Reshaping a nanobody against Ribonuclease 3

The target is a bacterial Ribonuclease 3, from a family of enzymes that cut double-stranded RNA. The binder is a nanobody, numbered sequentially along its chain.

Target sequence: MRPASRTSRWRCRTPSDSAAPTPPSPSKSIERSFVAVDPARLAELQQRLAYRFRDADLLARALTHSSYANEHPLLDHNEALAFVGDAALSLVVAERLCADDPAAPVGVLTPRRAELVSGAALARWATALDVGGLVRLGRGEAATGGATRESILATTLEALLGAMYVEAGLDPVRRAVAHLASW

Starting design: QVQLQESGGGLVQAGGSLRLSCAASGTTIRYRTMGWYRQAPGKEREFVATISLFDGTKYADSVKGRFTISRDNAKNTVYLQMNSLKPEDTAVYYCAVAALPPGGSLRYKVYWGQGTQVTVSS

A model of the two together, with the target as the first chain:
């Protein structure tokens, strides 16, 4: 399945432009090699988040960076979860800031929220959780230090929160943020 | 083990309709991208449709407006409603998902069903 490369009468644009393949052309093996999962590290992450995923594939998706997934149009990466998690995080932080300082004007609250949910803040939380050791990166991204890169760490944390939100709503997100944020 | 089983194929006249089903076991489809692909004799397997998180859908241009992908998360089943069928839609139809198998492996694997034949006669 070559993305858009040919005007085959039987082929259309392959999948999501976040990526592709597809199938499985007859010319190419569709199966991927096994890579071991470390269940103890995943259990520790969930303990630190105070949340245990019911759907293990959802957790795995949250830990899958697009560089790892982009060779497969069907393999889900974490960007949609991160997008949703960014919104859930911002809402939860806003709730807490209003609760902690009920008289605060919006001009004080807005920059406080922005700092608490900044890429740098999220990367610090992700580092404390050892997310860099769990995120799945493509070879090039891994070889250039992706496991410690601020944007990847921040996106992965957002994706974890998004996955929690999608599975169980805001309460687990509130609990995790209460433990992780530097209030 | 992840398994996918398609059903609902058959012989139909041009202009007719079929609904394909893909029952999944060993993985939950609720949070994943599920896909339909097809392969005509002597041709490479080609993309037909996907459904992803929040029921976002994508279609090959050749089927847009005629085919609809959907799913029932409670039944762990994906559907492909095929309307206004044409002879060029004749193919074996496969559903697919990319997943990590259960049991401590980090291996990505694309799982395919066995396929269901759709034949559209002129």
């Amino acid at each position: 399945m070559r993305p858009a490369s040919r005007t085959s009468r039987w082929r259309c644009r392959t999948p999501s432009d976040s990526a592709a393949p597809t199938p499985p052309s007859p010319s190419k093996s569709i199966e991927r090699s096994f890579v071991a999962v470390d269940p103890a590290r995943l259990a520790e992450l969930q303990q630190r988040l105070a949340y245990r995923f019911r759907d293990a594939d959802l957790l795995a998706r949250a830990l899958t960076h697009s560089s790892y997934a982009n060779e497969h149009p069907l393999l889900d990466h974490n960007e949609a979860l991160a997008f949703v998690g960014d919104a859930a995080l911002s809402l939860v932080v806003a709730e807490r800031l209003c609760a902690d300082d009920p008289a605060a004007p919006v001009g004080v609250l807005t920059p406080r929220r922005a700092e608490l949910v900044s890429g740098a803040a999220l990367a610090r939380w992700a580092t404390a959780l050892d997310v860099g050791g769990l995120v799945r990166l493509g070879r090039g991204e891994a070889a250039t230090g992706g496991a410690t890169r601020e944007s990847i760490l921040a996106t992965t944390l957002e994706a974890l929160l998004g996955a929690m939100y999608v599975e169980a709503g805001l309460d687990p997100v509130r609990r995790a943020v209460a433990h992780l944020a530097s209030w | 083990q992840v398994q996918l089983q398609e059903s609902g194929g058959g012989l139909v006249q041009a202009g007719g309709s079929l609904r394909l089903s893909c029952a999944a076991s060993g993985t939950t489809i609720r949070y994943r991208t599920m896909g339909w692909y097809r392969q005509a004799p002597g041709k490479e397997r080609e993309f037909v449709a996907t459904i992803s998180l929040f029921d976002g859908t994508k279609y090959a241009d050749s089927v847009k407006g005629r085919f609809t992908i959907s799913r029932d998360n409670a039944k762990n089943t994906v559907y492909l409603q095929m309307n206004s069928l044409k002879p060029e839609d004749t193919a074996v139809y496969y559903c697919a998902v990319a997943a990590l198998p259960p049991g401590g492996s980090l291996r990505y694997k694309v799982y395919w069903g066995q396929g269901t034949q759709v034949t559209v006669s002129s």

All structures and effects on binding here are computed, not measured.

At the start, the binder's CDR1 lies against target residues D55, D57, L58, R61, D76 and V166. CDR2 meets the target's helices at R61, L81, V84 and V166, while CDR3 reaches loop residues including V37, L74, L75 and R136. The framework also touches the target, at P23, P24 and L74.

Each variant carries mutations in the binder and is compared with the template, the best design so far.

Problem. In CDR3, A99 has no steady contact, and Y108 rests on target R32 and L75. True or false: with A99S and Y108F, predicted binding weakens.

Solution. False: it improves, and this variant becomes the template. S99 hydrogen-bonds to target D57, while F108 lies against target A60, L75 and R136. A hydroxyl beside an acid and a less polar ring beside hydrophobic side chains could each help.

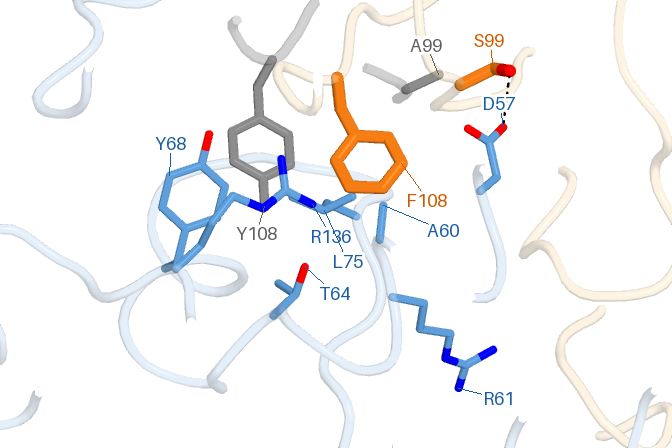
A99S and Y108F near target D57, A60, L75 and R136, with old side chains gray, new ones orange and target residues blue. Each close-up shows one of several predicted models, with close polar atoms joined by dashes; the text goes by what most predictions agree on, which may be fewer bonds.

Problem. In CDR1, Y31 sits against target D55, L58 and V166, its backbone hydrogen-bonded to R61. Binder R32 forms salt bridges with target D55 and D57. Before ordering Y31F with R32S, should we expect binding to suffer?

Solution. No, the prediction is essentially neutral, and the template stays. F31 keeps the tyrosine's contacts and adds target E167. The salt bridges go, as does binder T33's backbone bond to target D76. The hydroxyl and the charge both seem dispensable, unless their effects cancel.

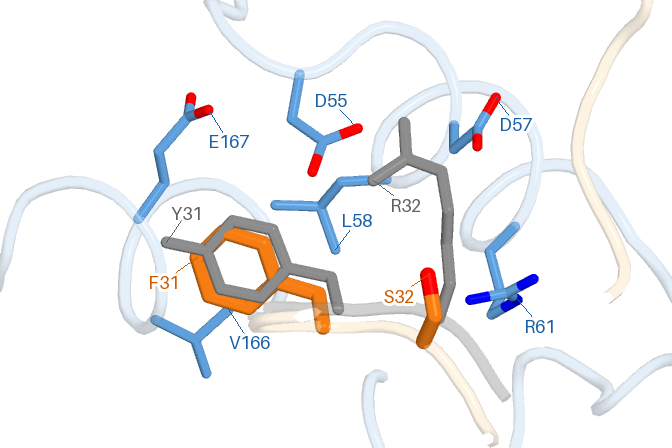
Y31F and R32S with target D55, D57, L58, R61, V166 and E167.

Problem. K58 in CDR2 has no steady partner. L100 in CDR3 contacts target A56, D57 and A60, with a backbone hydrogen bond to D57. Does the K58R, L100M variant retain less predicted affinity?

Solution. No, it retains about the same and is not adopted. R58 also finds no partner. M100 keeps target A56 and the backbone bond, so another long hydrophobic side chain appears acceptable.

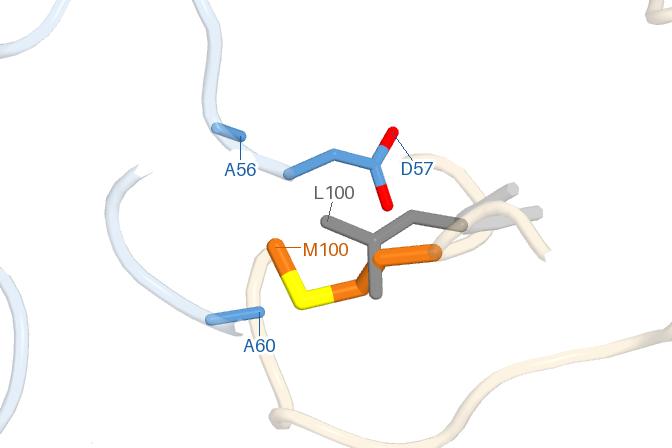
L100M with target A56, D57 and A60.

Problem. In CDR3, F108 lies against target A60, L75 and R136, while K109 makes no lasting contact. Could you say whether F108P with K109Y is likely to hurt the modelled interaction?

Solution. It should actually help, and both mutations enter the template. The binder shifts: P108 meets target I30 and L75, Y109 meets target S29, and framework Y37 gains target W10. Proline may stiffen the loop while tyrosine adds surface, though their shares cannot be separated.

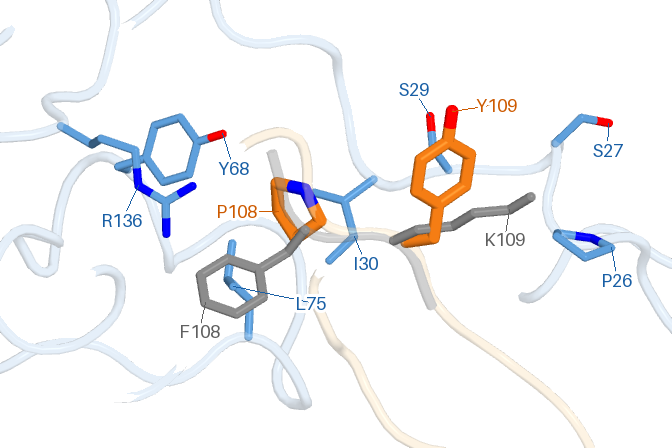
F108P and K109Y with target S29, I30 and L75, the old binder overlaid on the new pose.

Problem. T27 in CDR1 grazes target D57. L106 in CDR3 contacts target V37 and L42, its backbone bonded to R136. A quick check on T27G with L106N: predicted gain, loss or wash?

Solution. A loss, so the template stands. G27 has no steady contact, and N106 moves to target V35 and a backbone bond with Y68. Binder L100 loses its bond to target D57. A polar amide probably suits the leucine's hydrophobic patch poorly.

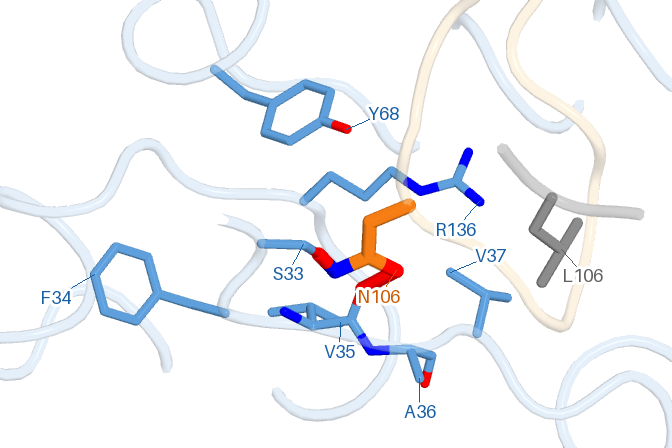
L106N with target V35, V37, Y68 and R136, the old binder overlaid on the new pose.

Problem. Binder R32 pairs with target D55 and D57, and its neighbor T33 hydrogen-bonds to target D76 through side chain and backbone. True or false: R32S with T33A lowers predicted binding.

Solution. True, and by a large margin. Both new residues only brush the target, and binder Y31 loses its bond to target R61. Since R32S was tolerated in an earlier pairing, suspicion falls on losing the threonine hydroxyl, or on the combined loss.

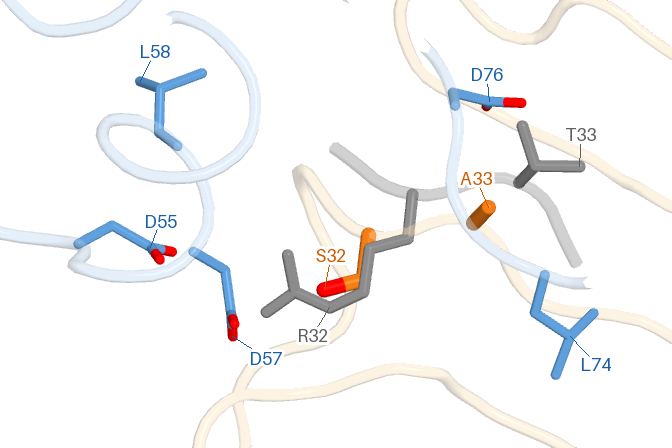
R32S and T33A with target D55, D57, L74 and D76.

Problem. Binder T27 lies at the edge of target D57, and binder K58 has no steady contact. Would ordering T27K with K58V mean giving up predicted binding?

Solution. Yes, it suffers. K27 forms a salt bridge with target D57 and V58 reaches target T14, but the pose shifts, separating binder F54 from target V166 and binder L100 from target A56. The new charge pair apparently cannot repay the lost packing.

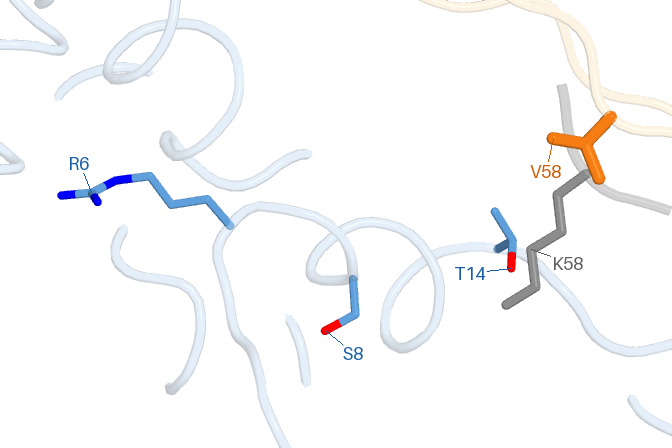
K58V with target R6, S8 and T14.

Problem. Binder Y31 covers target D55, L58 and V166 and bonds to R61, while F54 in CDR2 rests on target V84 and V166. Does the Y31W, F54N variant hold less predicted affinity?

Solution. Yes, far less. W31 only grazes target R61, N54 only grazes target A80, and binder L53 leaves target L81. Tryptophan may be too bulky, and asparagine too small and polar, to cover this hydrophobic surface.

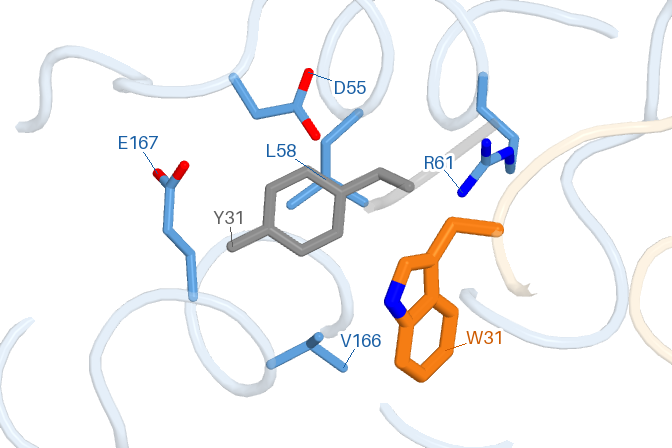
Y31W with target D55, L58, R61, V166 and E167.

Problem. Binder Y31 sits against target D55, L58 and V166, whereas V110 in CDR3 lightly touches target I30 and L74. Are Y31A and V110W together likely to hurt the modelled interaction?

Solution. Yes, severely. The variant cannot be placed on the target with confidence, so there are no new contacts to read. Removing the ring at 31 or crowding position 110 could be responsible.

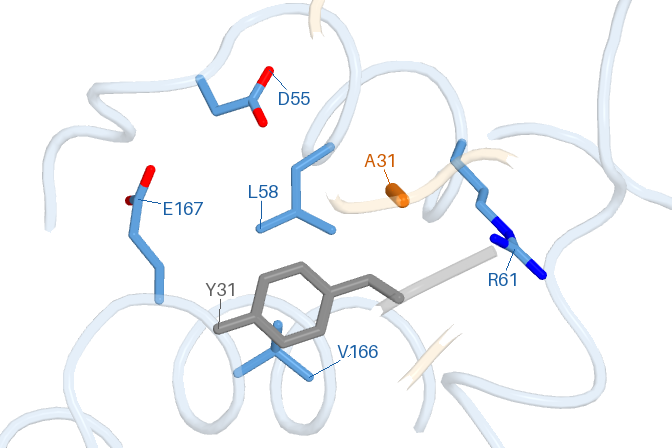
Y31A with target D55, L58, R61, V166 and E167.

Problem. At the ends of CDR3, V97 brushes target L74 and Y111 has no steady partner. V97I with Y111M: predicted gain, loss or wash?

Solution. A large loss. Neither new side chain holds a contact, but binder R32 loses its salt bridge to target D55 and binder S99 its bond to target D57. The mutated positions may support the loop's shape, which would explain damage at a distance.

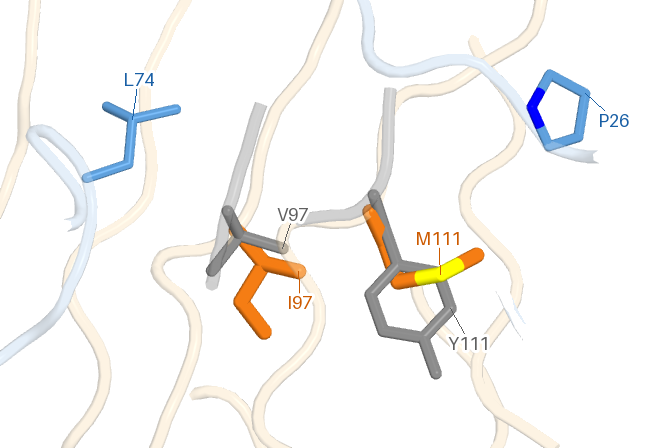
V97I and Y111M with target P26 and L74.

Problem. In CDR3, A96 grazes target L74 and A98 sits against it. True or false: with A96G and A98L, the binder is predicted to bind less well.

Solution. True, far less well, and no reliable pose emerges. Leucine may not fit where alanine already meets the target, and glycine may loosen the base of the loop.

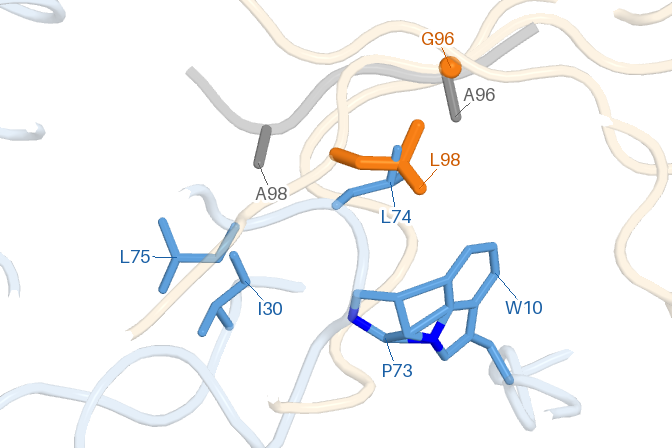
A96G and A98L with target W10, I30, P73, L74 and L75, the variant overlaid on the earlier design's pose.

Problem. G35 in CDR1 just reaches target L74, and L53 in CDR2 lies against target R61 and L81. Before G35I with L53W goes on an order sheet, is it expected to hurt binding?

Solution. Yes, badly, and the predicted placement is uncertain. Both mutations add considerable bulk, so crowding at either site is a plausible cause.

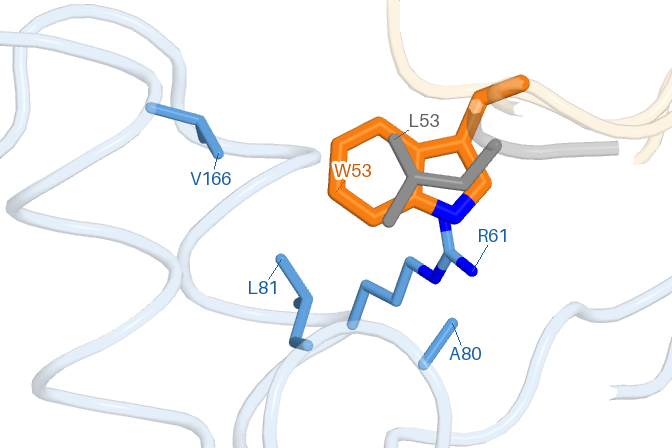
L53W with target R61, A80, L81 and V166.

Problem. Binder Y31 contacts target D55, L58, R61 and V166, and binder Y109 contacts target S29. Does the Y31D, Y109S variant retain less predicted affinity?

Solution. Yes, much less. D31 keeps only target V166, and S109 has no steady contact. Aspartate gives up the ring and brings negative charge near target D55 and E167, probably a poor match.

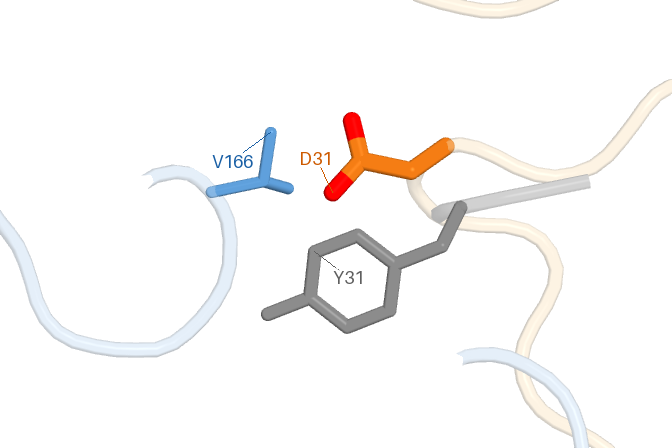
Y31D with target V166, the old binder overlaid on the new pose.

Problem. T50 in CDR2 and A96 in CDR3 both skim target L74. Could you tell whether T50N with A96D is likely to harm the modelled interaction?

Solution. It likely harms it greatly. Neither new residue holds a contact, and framework Y37 loses target W10 and L74. An amide and a charge seem ill suited to the surroundings of that leucine.

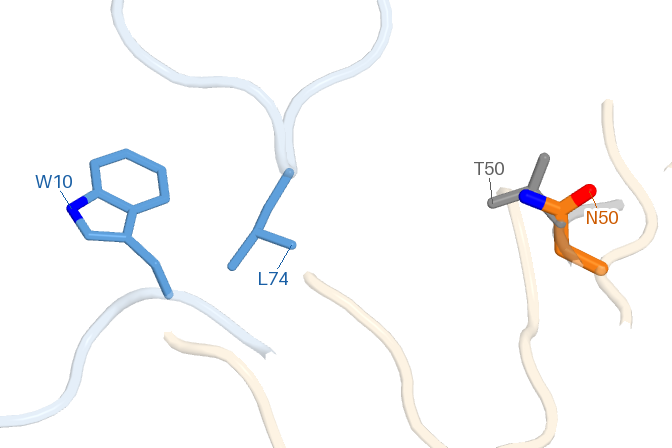
T50N with target W10 and L74.

Problem. T28 in CDR1 grazes target D55, and P101 in CDR3 has no steady contact. T28N with P101M: predicted gain, loss or wash?

Solution. A gain, and this variant becomes the template. N28 still only grazes target D55, but M101 settles against target L42 and A60 and makes a backbone bond to D57. Binder L100 shifts onto target A60 and R61 and gains a backbone bond to R136. The contacts point toward methionine, which offers hydrophobic reach and the backbone NH that proline lacks, though it is not tested alone.

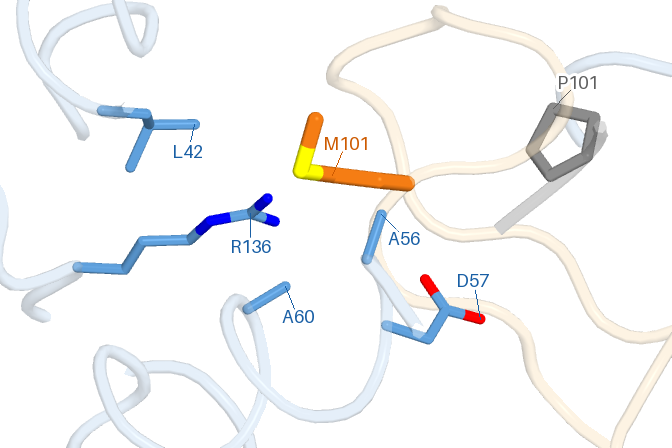
P101M with target L42, D57, A60 and R136, the old binder overlaid on the new pose.

Problem. Binder L100 now contacts target A60, R61 and L75, with backbone bonds to D57 and R136. Binder P108 rests on target Y68 and L75. True or false: L100V with P108I weakens predicted binding.

Solution. True. V100 moves to target A56 and D57, losing the R136 bond, while I108 meets target L75 and R136. Binder M101 loses target A60 and its bond to D57. Valine may be too short, or the loop may miss proline's rigidity.

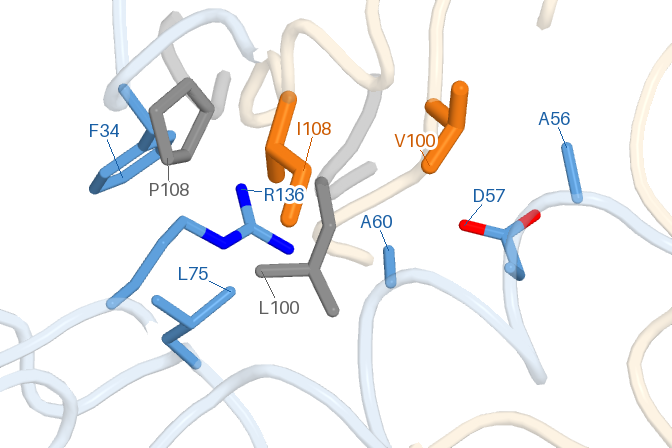
L100V and P108I with target A56, D57, L75 and R136, the old binder overlaid on the new pose.

Problem. Binder Y31 spans target D55, L58, V166 and E167 and bonds to R61, while binder Y111 brushes target T7. Would an order for Y31L with Y111H cost predicted binding?

Solution. Yes, it suffers. L31 keeps only target D55, H111 has no steady contact, and binder S99 loses its bond to target D57. Hydrophobicity alone seems insufficient at 31, where a flat ring covers more.

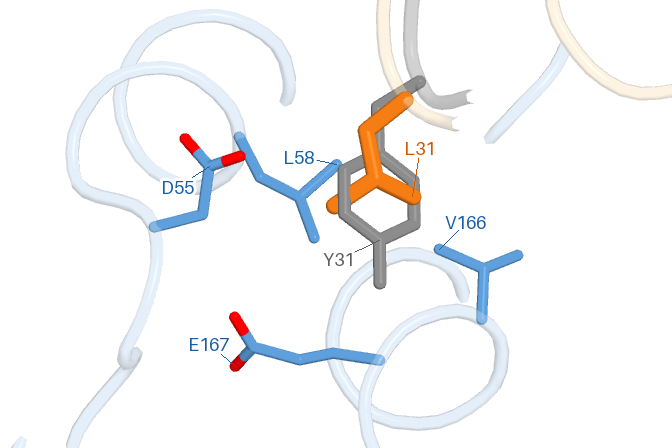
Y31L with target D55, L58, V166 and E167.

Problem. Binder F54 rests on target V84 and V166, and binder Y109 now only skims target S8, W10 and S27. Does the F54Y, Y109K variant retain less predicted affinity?

Solution. No, about the same, and the template stays. Y54 keeps target V84 but not V166, K109 has no steady partner, and binder L53 leaves target L81. Keeping a ring at 54 may be enough, and Y109 appears to contribute little in this pose.

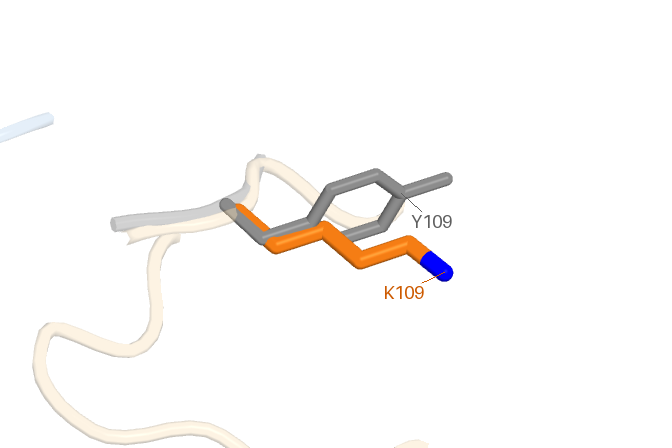
Y109K, with the old binder overlaid on the new pose and no target residue close enough to draw.

The best design overall is the T28N, P101M variant, which also carries A99S, Y108P and K109Y relative to the start. It is predicted to bind far better than the starting design, with a confidently modelled interface.

Final design: QVQLQESGGGLVQAGGSLRLSCAASGTNIRYRTMGWYRQAPGKEREFVATISLFDGTKYADSVKGRFTISRDNAKNTVYLQMNSLKPEDTAVYYCAVASLMPGGSLRPYVYWGQGTQVTVSS

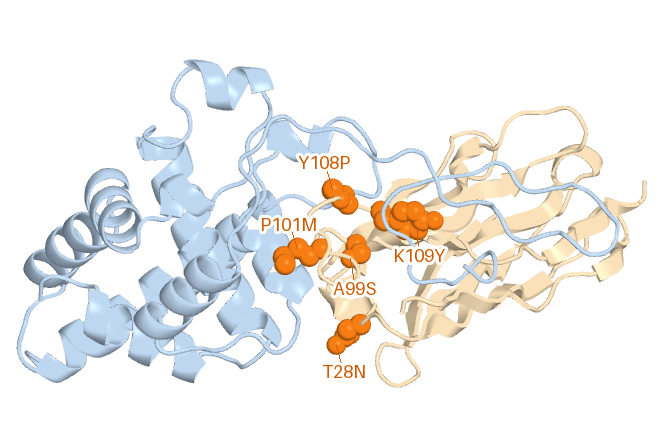
The final complex, with the target pale blue, the binder pale orange and side chains that differ from the start as orange spheres.

Because mutations come in pairs, preferences at single positions remain inferences. The predictions favor a tyrosine or phenylalanine at binder position 31, over target L58 and V166, and at 54, against target V84. Beside these they favor leucine at 53 and threonine at 33, the latter bonding to target D76. In CDR3 they favor serine at 99 and long hydrophobic side chains at 100 and 101, which cover target A60 and L42 while their backbones bond to D57. Leucine at 106 and proline at 108 complete the contact, near target V37 and L75 respectively.

Positions 32 and 109 look more forgiving, and an added salt bridge does not guarantee a predicted gain. The predictions argue against shrinking or enlarging the ring at 31, putting polar amides at 54 or 106, and disturbing the base of CDR3. Around target L74, they favor keeping binder positions 35, 50, 96 and 98 small and uncharged.